# Tuning a Nanobody Interface, Change by Change

The target is a helix-turn-helix domain-containing protein from Thiotrichaceae.

Target sequence: MKFAQPIPEEIRVTLQEMYMNHPTFRCRQRAQAILLSTRGFTLAELWSILDVRRDAISEWLDRWEHEGLLGLYDRPRSGCPRIYTEAEVALLKTLVDEEPRQIKTAQTKLADLTQKVASTSTLKRLLKKSSTTSGSGCVTH

Starting nanobody, numbered sequentially along the chain: QVQLVESGGGLVQAGGSLRLSCAASGSISNSLLTGWYRQAPGKQRELVAAILSNGKLNYADSVKGRFTLSRDNAKNTVYLQMNSLKPEDTAVYYCNVESKGDYWGQGTQVTVSS

In silico complex, binder last:
């Protein structure tokens, strides 16, 4: 059975701060996994609680053991990032609910709040829960 | 500082029930983990049941279906209802709250006779 090793108090506090306050959801989730593993949660319990694949938890524990805190951050990768995070999509929905007939108003407010610009067509697609791709597209190279 | 006081332990025959209580001196609603560990003589302390910050409950396989964890945030109290007790459940049970601090109670003895 694989577990994170016991950790000193300073490291525990650092992981708690990362879990509570880090802006990246996946980094918060990895910190949570490490903290719970030091508290006796098994791989099976963690993948169930966190709703992730079992091999992801084992990988996170390996990265923690070998790299410490650096292992909990996202690695650089090439790929197609989405234009908006889930939190930013939720913000868009709120702005549209306030003025449903004024998508350009929501577009402007969202651009000011996120520093990202998207067409009204992109925003309309994001508001449809069946959309699978942002309007900015993917860089395939 | 959060202080934790356990109660409800004791001696019970196999098949019986006990209800453990843990009263906290401060709010426990925002903790990473609130729950119970146990330690039998000569064994390492093990997780029994926990409620997490997202409200999900977690039980050790050995107690699943027999033990029920609940929390009363207004009273800052967590409960462990233990049913169908077995001699293997004999241990000192510790209340734990992990948040910015890691807080433990003094423990309460549970003894299950055959």
């Amino acid at each position: 059975m694989k577990f994170a090793q016991p950790i000193p108090e300073e490291i525990r506090v650092t992981l708690q701060e990362m879990y509570m306050n880090h802006p990246t959801f996946r980094c918060r989730q990895r910190a949570q996994a490490i903290l719970l593993s030091t508290r006796g949660f098994t791989l099976a319990e963690l993948w169930s609680i966190l709703d992730v694949r079992r091999d992801a938890i084992s990988e996170w524990l390996d990265r923690w053991e070998h790299e410490g805190l650096l292992g909990l951050y996202d690695r650089p990768r090439s790929g197609c990032p989405r234009i908006y995070t889930e939190a930013e999509v939720a913000l868009l929905k709120t702005l549209v609910d306030e003025e449903p007939r004024q998508i350009k108003t929501a577009q402007t407010k969202l651009a000011d709040l996120t520093q990202k610009v998207a067409s009204t067509s992109t925003l309309k697609r994001l508001l449809k829960k069946s959309s699978t791709t942002s309007g900015s597209g993917c860089v395939t190279h | 500082q959060v202080q934790l006081v356990e109660s409800g332990g004791g001696l019970v025959q196999a098949g019986g029930s006990l209800r453990l209580s843990c009263a906290a001196s401060g709010s426990i609603s925002n903790s990473l983990l609130t729950g119970w560990y146990r330690q039998a003589p000569g064994k390492q302390r093990e997780l029994v049941a926990a409620i997490l910050s997202n409200g999900k409950l977690n039980y050790a396989d050995s107690v699943k279906g027999r033990f029920t964890l609940s929390r009363d945030n207004a009273k800052n109290t967590v409960y462990l209802q233990m049913n169908s007790l077995k001699p293997e459940d004999t241990a000192v049970y510790y209340c734990n709250v992990e948040s910015k601090g890691d807080y433990w109670g003094q423990g309460t003895q549970v003894t299950v006779s055959s």

Every structure and every binding outcome below was computed by a model that scores predicted interfaces; nothing was measured.

## CDR2 and CDR3: the first contacts

In trial 1, introducing Leu52→Ile + Ser99→Asn + Gly101→Val into the binder was predicted to increase its affinity for the target, so this variant became the current lead. In CDR2, Leu52 had lain against the target's Leu36 and Ile49; Ile52 kept both and added Phe41. In CDR3, Asn99 kept the backbone hydrogen bonds to the target's Arg12 and Gln16, and residue 101 still only grazed Arg12. Ile is as greasy as Leu, which may be why it suited this nonpolar patch, but the three changes came together and none can be credited alone.

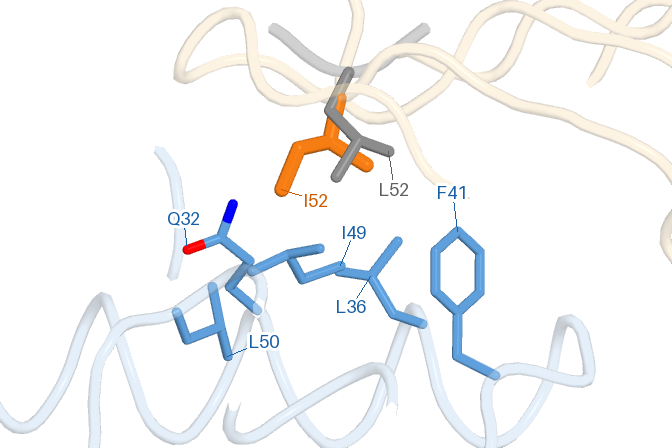
Leu52→Ile in gray (old) and orange (new), with the target's Gln32, Leu36, Phe41, Ile49 and Leu50 in blue. Each close-up shows one of several predicted models, with close polar atoms joined by dashes; only those that persist from model to model count as bonds in the text.

For the Lys56→His + Lys100→Gln variant in trial 2, the binding affinity was predicted to decline sharply, and the current lead stayed. Lys56, in CDR2, had touched the target's Ile49 and formed a salt bridge with Asp51. Lys100, in CDR3, had paired with the target's Glu17, rested against Met20 and made a backbone hydrogen bond to Arg12. The model could not settle the variant on the target, so its new contacts cannot be read. A likely factor is charge: neutral Gln cannot form a salt bridge with Glu17.

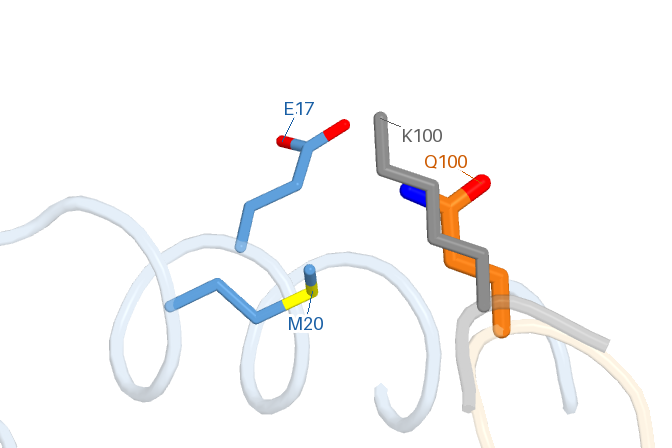
Lys100→Gln, shown with the target's Glu17 and Met20.

## CDR1: position 32

Under Leu32→Phe, tried alone in trial 3, the interface with the target was predicted to become stronger, and the variant became the current lead. Leu32 had touched the target's Tyr19, Leu35 and Leu36. Phe32 held all three and reached Gln16 and Gln32 as well, while the backbone hydrogen bond from Asn99 to Arg12 was lost. The larger, aromatic side chain probably covers more of this mostly nonpolar surface.

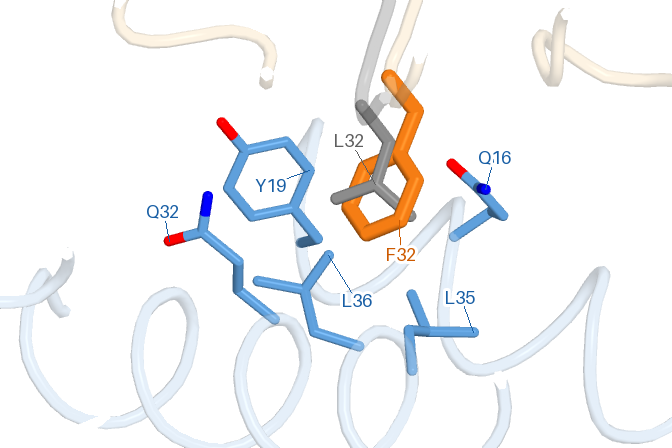
Leu32→Phe, shown with the target's Gln16, Tyr19, Gln32, Leu35 and Leu36.

## CDR2: position 58 and its neighbors

In trial 4, introducing Asn58→Trp into the binder was predicted to decrease its affinity for the target by a large margin, so the current lead was kept. Asn58 had rested against the target's Phe41, Glu45 and Ile49. With Trp58, the only change made, no reliable placement of the binder emerged. Trp is far bulkier than Asn, and the space here may be too tight for it.

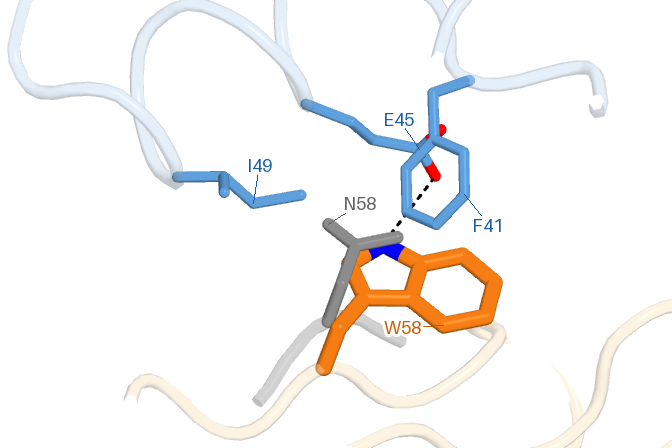
Asn58→Trp, shown with the target's Phe41, Glu45 and Ile49.

For the Ile52→Phe + Ser53→Ala + Asn58→Thr variant in trial 5, the binding affinity was predicted to decline greatly, and the current lead stayed. Ile52 had covered the target's Leu36, Phe41 and Ile49, Ser53 had hydrogen-bonded to Tyr19, and Asn58 had touched Phe41, Glu45 and Ile49. The model lost confidence in the pose. Ala53 has no polar group with which to replace the Tyr19 hydrogen bond, but the damage cannot be divided among the three changes.

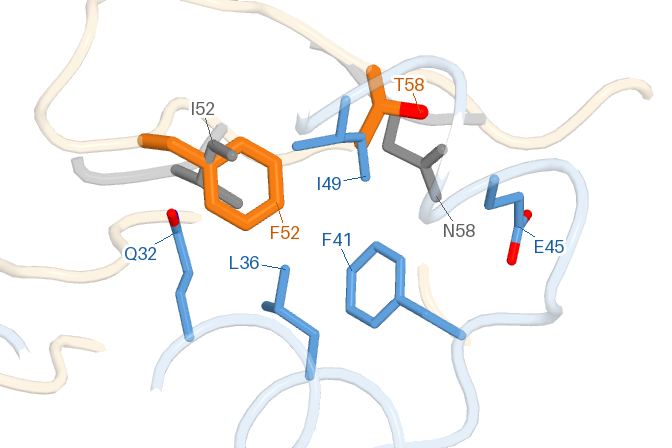
Ile52→Phe and Asn58→Thr, shown with the target's Gln32, Leu36, Phe41, Glu45 and Ile49.

Under Asn58→Gln + Asp102→Tyr in trial 6, the interface with the target was predicted to become much weaker, leaving the current lead in place. Asn58 had the same three neighbors as before, and Asp102, in CDR3, had formed a salt bridge with the target's Arg39. No dependable pose was found. Tyr102 carries no negative charge to pair with Arg39, a plausible contributor, although Gln58 may matter too.

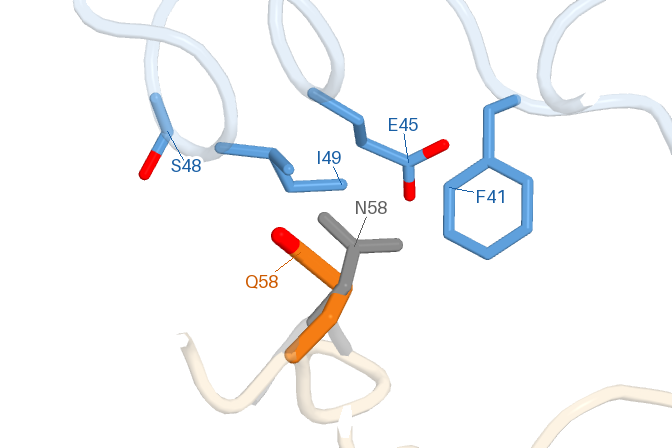
Asn58→Gln, shown with the target's Phe41, Glu45, Ser48 and Ile49.

## CDR1 and CDR2 together

In trial 7, introducing Phe32→Asn + Leu33→Phe + Asn54→Tyr + Leu57→Asp into the binder was predicted to decrease its affinity for the target by a large margin, and the current lead stayed. This variant did settle into a pose. Tyr54 gained broad contact with the target's Tyr19, Phe25, Arg28, Gln29 and Gln32, where Asn54 had only brushed Ile49. Phe33 added Leu36 to its neighbors. Asn32, however, kept only Tyr19 and Leu35 of the five residues Phe32 had touched, Tyr37 lost its hydrogen bond to the backbone of Arg39, and Asp57 had no lasting contact. Small, polar Asn may cover the nonpolar patch poorly, yet the four changes cannot be separated. More contacts in one spot did not guarantee a better prediction.

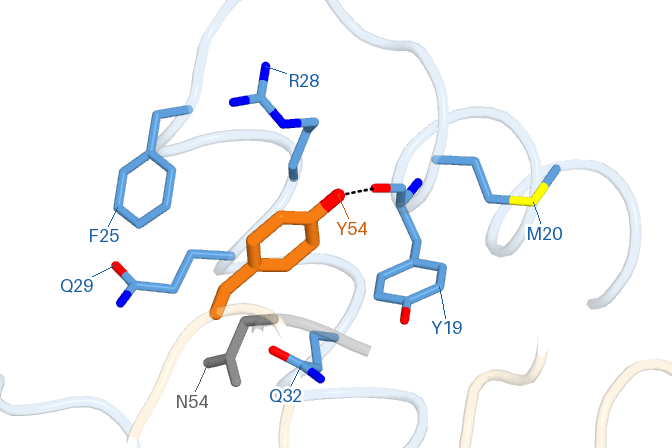
Asn54→Tyr, with the old binder laid onto the new pose and the target's Tyr19, Met20, Phe25, Arg28, Gln29 and Gln32 drawn.

## CDR2 and CDR3: positions 58, 96 and 98

For the Asn58→Arg + Asn96→Glu + Glu98→Ile variant in trial 8, the binding affinity was predicted to decline greatly, so the current lead was retained. Asn58 had lain against the target's Phe41, Glu45 and Ile49. Asn96 had hydrogen-bonded to Arg39, and Glu98 had formed salt bridges with Arg12 and Arg39 and a hydrogen bond to Gln16. The variant had no trustworthy pose. Arg58 is much larger than Asn and may have crowded its site, but the trial does not isolate it.

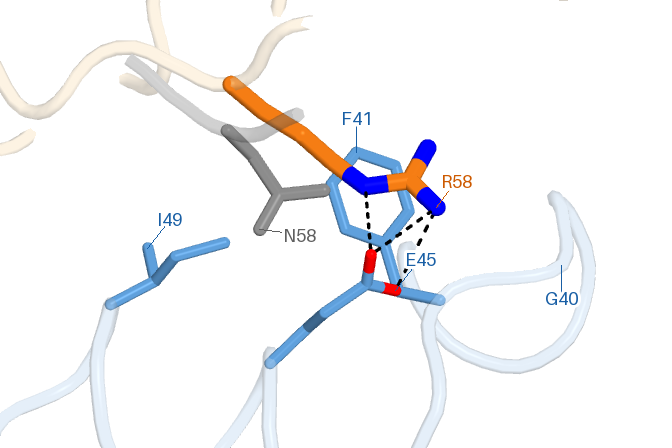
Asn58→Arg, shown with the target's Gly40, Phe41, Glu45 and Ile49.

Under Phe32→Pro + Asn58→Ser + Tyr59→Lys + Asn96→Pro in trial 9, the interface with the target was predicted to become much weaker, and the current lead stayed. Phe32 had spanned the target's Gln16, Tyr19, Gln32, Leu35 and Leu36; Asn58 and Asn96 had their earlier contacts; Tyr59 had only skimmed Glu45. The model gave no firm placement. Pro32 lacks Phe's aromatic ring and would probably cover less of the patch, but any of the four changes could share the blame.

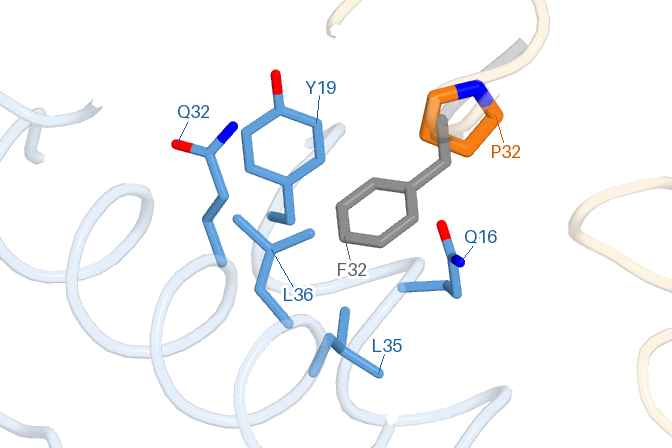
Phe32→Pro, with the variant laid onto the earlier design's pose and the target's Gln16, Tyr19, Gln32, Leu35 and Leu36 drawn.

## CDR3 and the target's Arg39

In trial 10, introducing Asp102→Phe into the binder was predicted to decrease its affinity for the target sharply, and the current lead was kept. Asp102 had formed a salt bridge with the target's Arg39. With this single change the pose became uncertain. Phe is uncharged and cannot form that salt bridge, which is the likeliest reason.

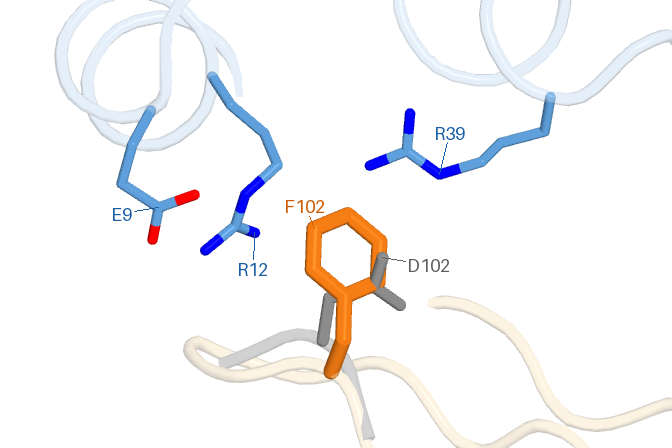
Asp102→Phe, shown with the target's Glu9, Arg12 and Arg39.

For the Ser53→Asp + Asp102→Glu variant in trial 11, the binding affinity was predicted to improve, and it became the current lead. Asp53 kept the hydrogen bond to the target's Tyr19 and made wider contact with that residue. Glu102 kept the salt bridge with Arg39 and also lay against it, as expected of another negatively charged side chain. Asn96 lost its hydrogen bond to Arg39, and the backbone hydrogen bond of Lys100 moved from Arg12 to Gln16. The two changes cannot be ranked against each other.

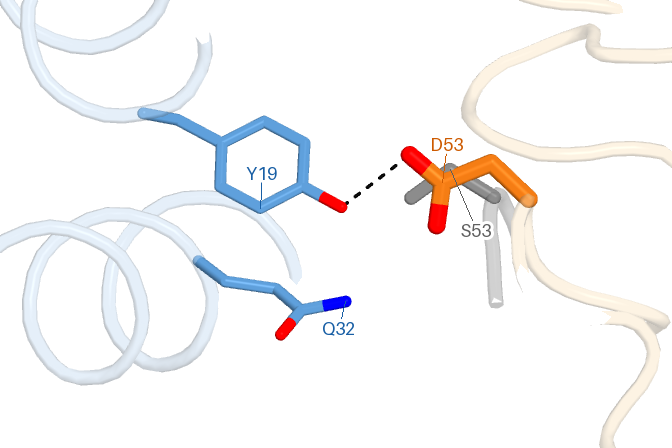
Ser53→Asp, shown with the target's Tyr19 and Gln32.

## CDR1 revisited, with CDR2 and CDR3

Under Phe32→Tyr + Ala50→Leu + Tyr59→Phe in trial 12, the interface with the target was predicted to become much weaker, so the current lead stayed. Phe32 now touched the target's Tyr19, Gln32, Leu35 and Leu36, while Ala50 and Tyr59 had only slight contact with Phe41 and Glu45. No confident placement resulted. Tyr32 adds a polar hydroxyl to a largely nonpolar site, which may have hurt, but the larger Leu50 could equally be involved.

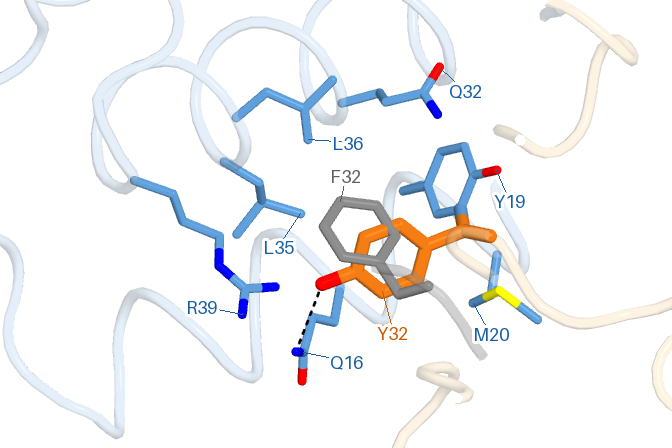
Phe32→Tyr, shown with the target's Gln16, Tyr19, Met20, Gln32, Leu35, Leu36 and Arg39.

In trial 13, introducing Phe32→Gln + Leu33→Lys + Tyr59→Leu + Glu98→Ser into the binder was predicted to decrease its affinity for the target by a large margin, leaving the current lead unchanged. Leu33 had rested against the target's Arg39 and Phe41, and Glu98 had paired with Arg12 and Arg39. The variant's pose could not be trusted. Lys33 would bring positive charge near Arg39, a probable source of repulsion, though its share of the loss is unknown.

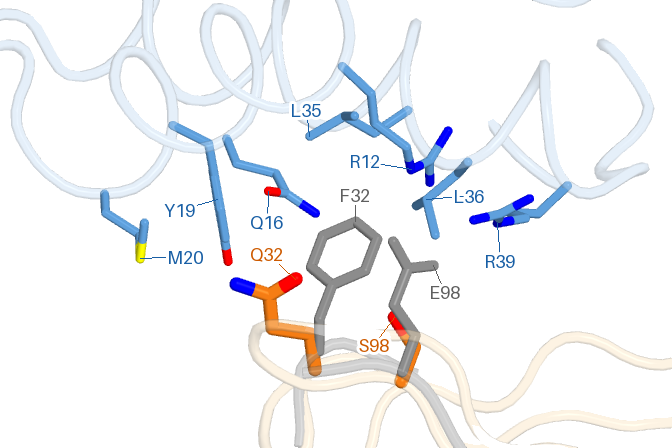
Phe32→Gln and Glu98→Ser, with the variant laid onto the earlier design's pose and the target's Arg12, Gln16, Tyr19, Met20, Leu35, Leu36 and Arg39 drawn.

For the Phe32→Leu + Ile52→Leu + Glu98→Asp + Glu102→Asp variant in trial 14, the binding affinity was predicted to decline greatly, and the current lead stayed. Here the pose held. Leu52 matched Ile52's contacts, Asp98 kept the salt bridges with the target's Arg12 and Arg39, and Asp102 kept its own with Arg39. Leu32 lost Gln32. That smaller reach may have contributed, but the modest contact losses do not account for so large a drop.

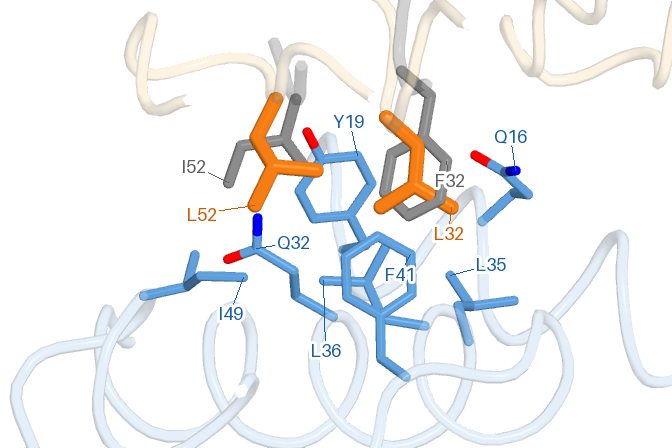
Phe32→Leu and Ile52→Leu, shown with the target's Gln16, Tyr19, Gln32, Leu35, Leu36, Phe41 and Ile49.

Under Ile52→Leu + Glu98→Ile + Asn99→Gln + Glu102→Asp in trial 15, the interface with the target was predicted to become stronger, and the variant became the current lead. Leu52 again covered the target's Leu36, Phe41 and Ile49, and Asp102 still paired with Arg39. Ile98 gave up Glu98's salt bridges and hydrogen bond, keeping contact only with Arg39. Gln99 made a backbone hydrogen bond to Gln16, and Phe32 regained contact with Gln16. These gains do not clearly explain the improvement, and no single change earns the credit.

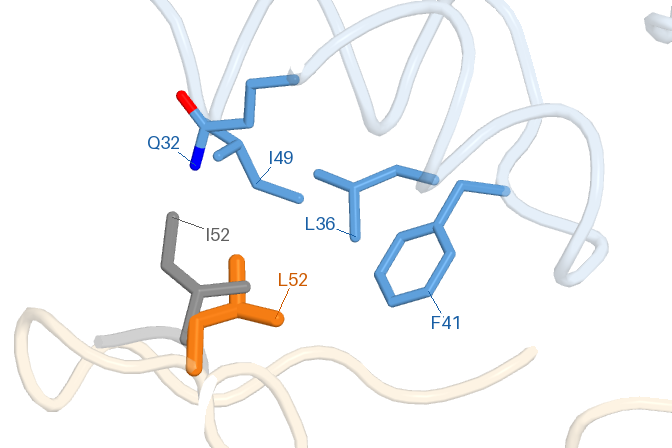
Ile52→Leu, shown with the target's Gln32, Leu36, Phe41 and Ile49.

In trial 16, introducing Leu33→Met + Leu57→Ile + Val101→Gly into the binder was predicted to leave its affinity for the target about unchanged, so the current lead stayed. Met33 touched the target's Phe41 just as Leu33 had, probably because both are nonpolar and similar in size. Residue 57 had no steady contact before or after, and residue 101 made only light contact either way.

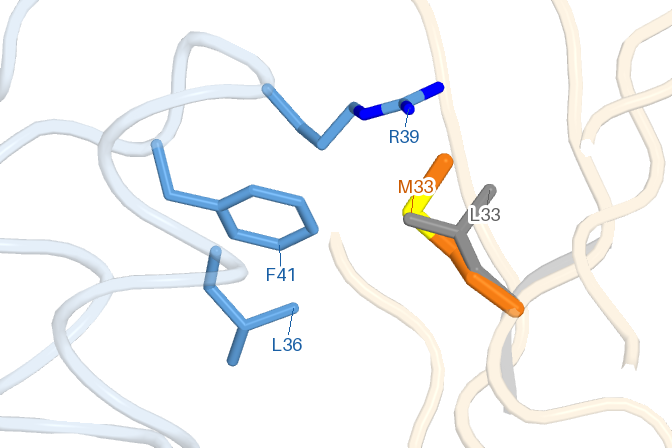
Leu33→Met, shown with the target's Leu36, Arg39 and Phe41.

## The best design

The overall best was the lead from trial 15, predicted to bind far better than the start. It differs from the start by Leu32→Phe, Ser53→Asp, Glu98→Ile, Ser99→Gln and Gly101→Val.

Best design: QVQLVESGGGLVQAGGSLRLSCAASGSISNSFLTGWYRQAPGKQRELVAAILDNGKLNYADSVKGRFTLSRDNAKNTVYLQMNSLKPEDTAVYYCNVIQKVDYWGQGTQVTVSS

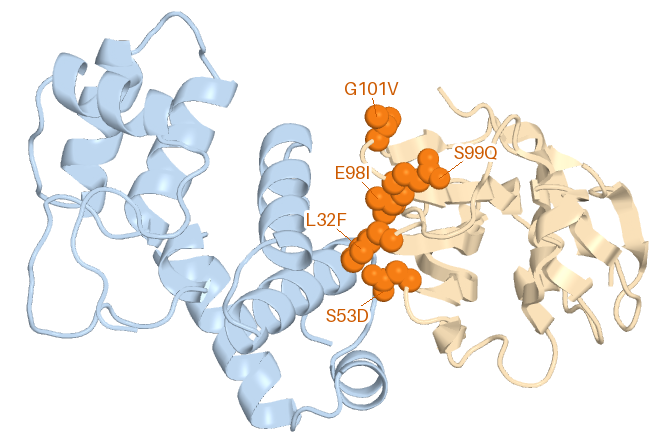
The whole final complex, with the target pale blue, the binder pale orange and the side chains that differ from the start as orange spheres.

## What this target wants from a binder

The predictions favor Phe at position 32, against the target's Tyr19, Leu35 and Leu36. Its gain over Leu was seen in isolation; Asn, Pro, Tyr and Gln appeared only in losing combinations.

Position 52 favors a nonpolar, branched side chain facing Leu36, Phe41 and Ile49. Leu and Ile both served, while Phe failed only in company. Position 33 accepts Leu or Met beside Phe41; Lys is a doubtful choice.

Position 58 is best left as Asn. Trp failed alone, and Thr, Gln, Arg and Ser all fell within losing groups. At position 53, Asp is promising beside Tyr19, though its benefit was never isolated.

Position 102 needs a negative charge for Arg39: Asp and Glu both appeared in leads, while Phe alone was predicted to be very damaging. Lys100, which pairs with Glu17, is worth keeping, though its replacement was tested only alongside a change at Lys56. Position 98 is less clear: Ile appeared in both a winning and a losing combination, so its value seems to depend on its partners.

Above all, avoid bulk at 58 and the loss of charge at 102, the two clearest warnings in these predictions.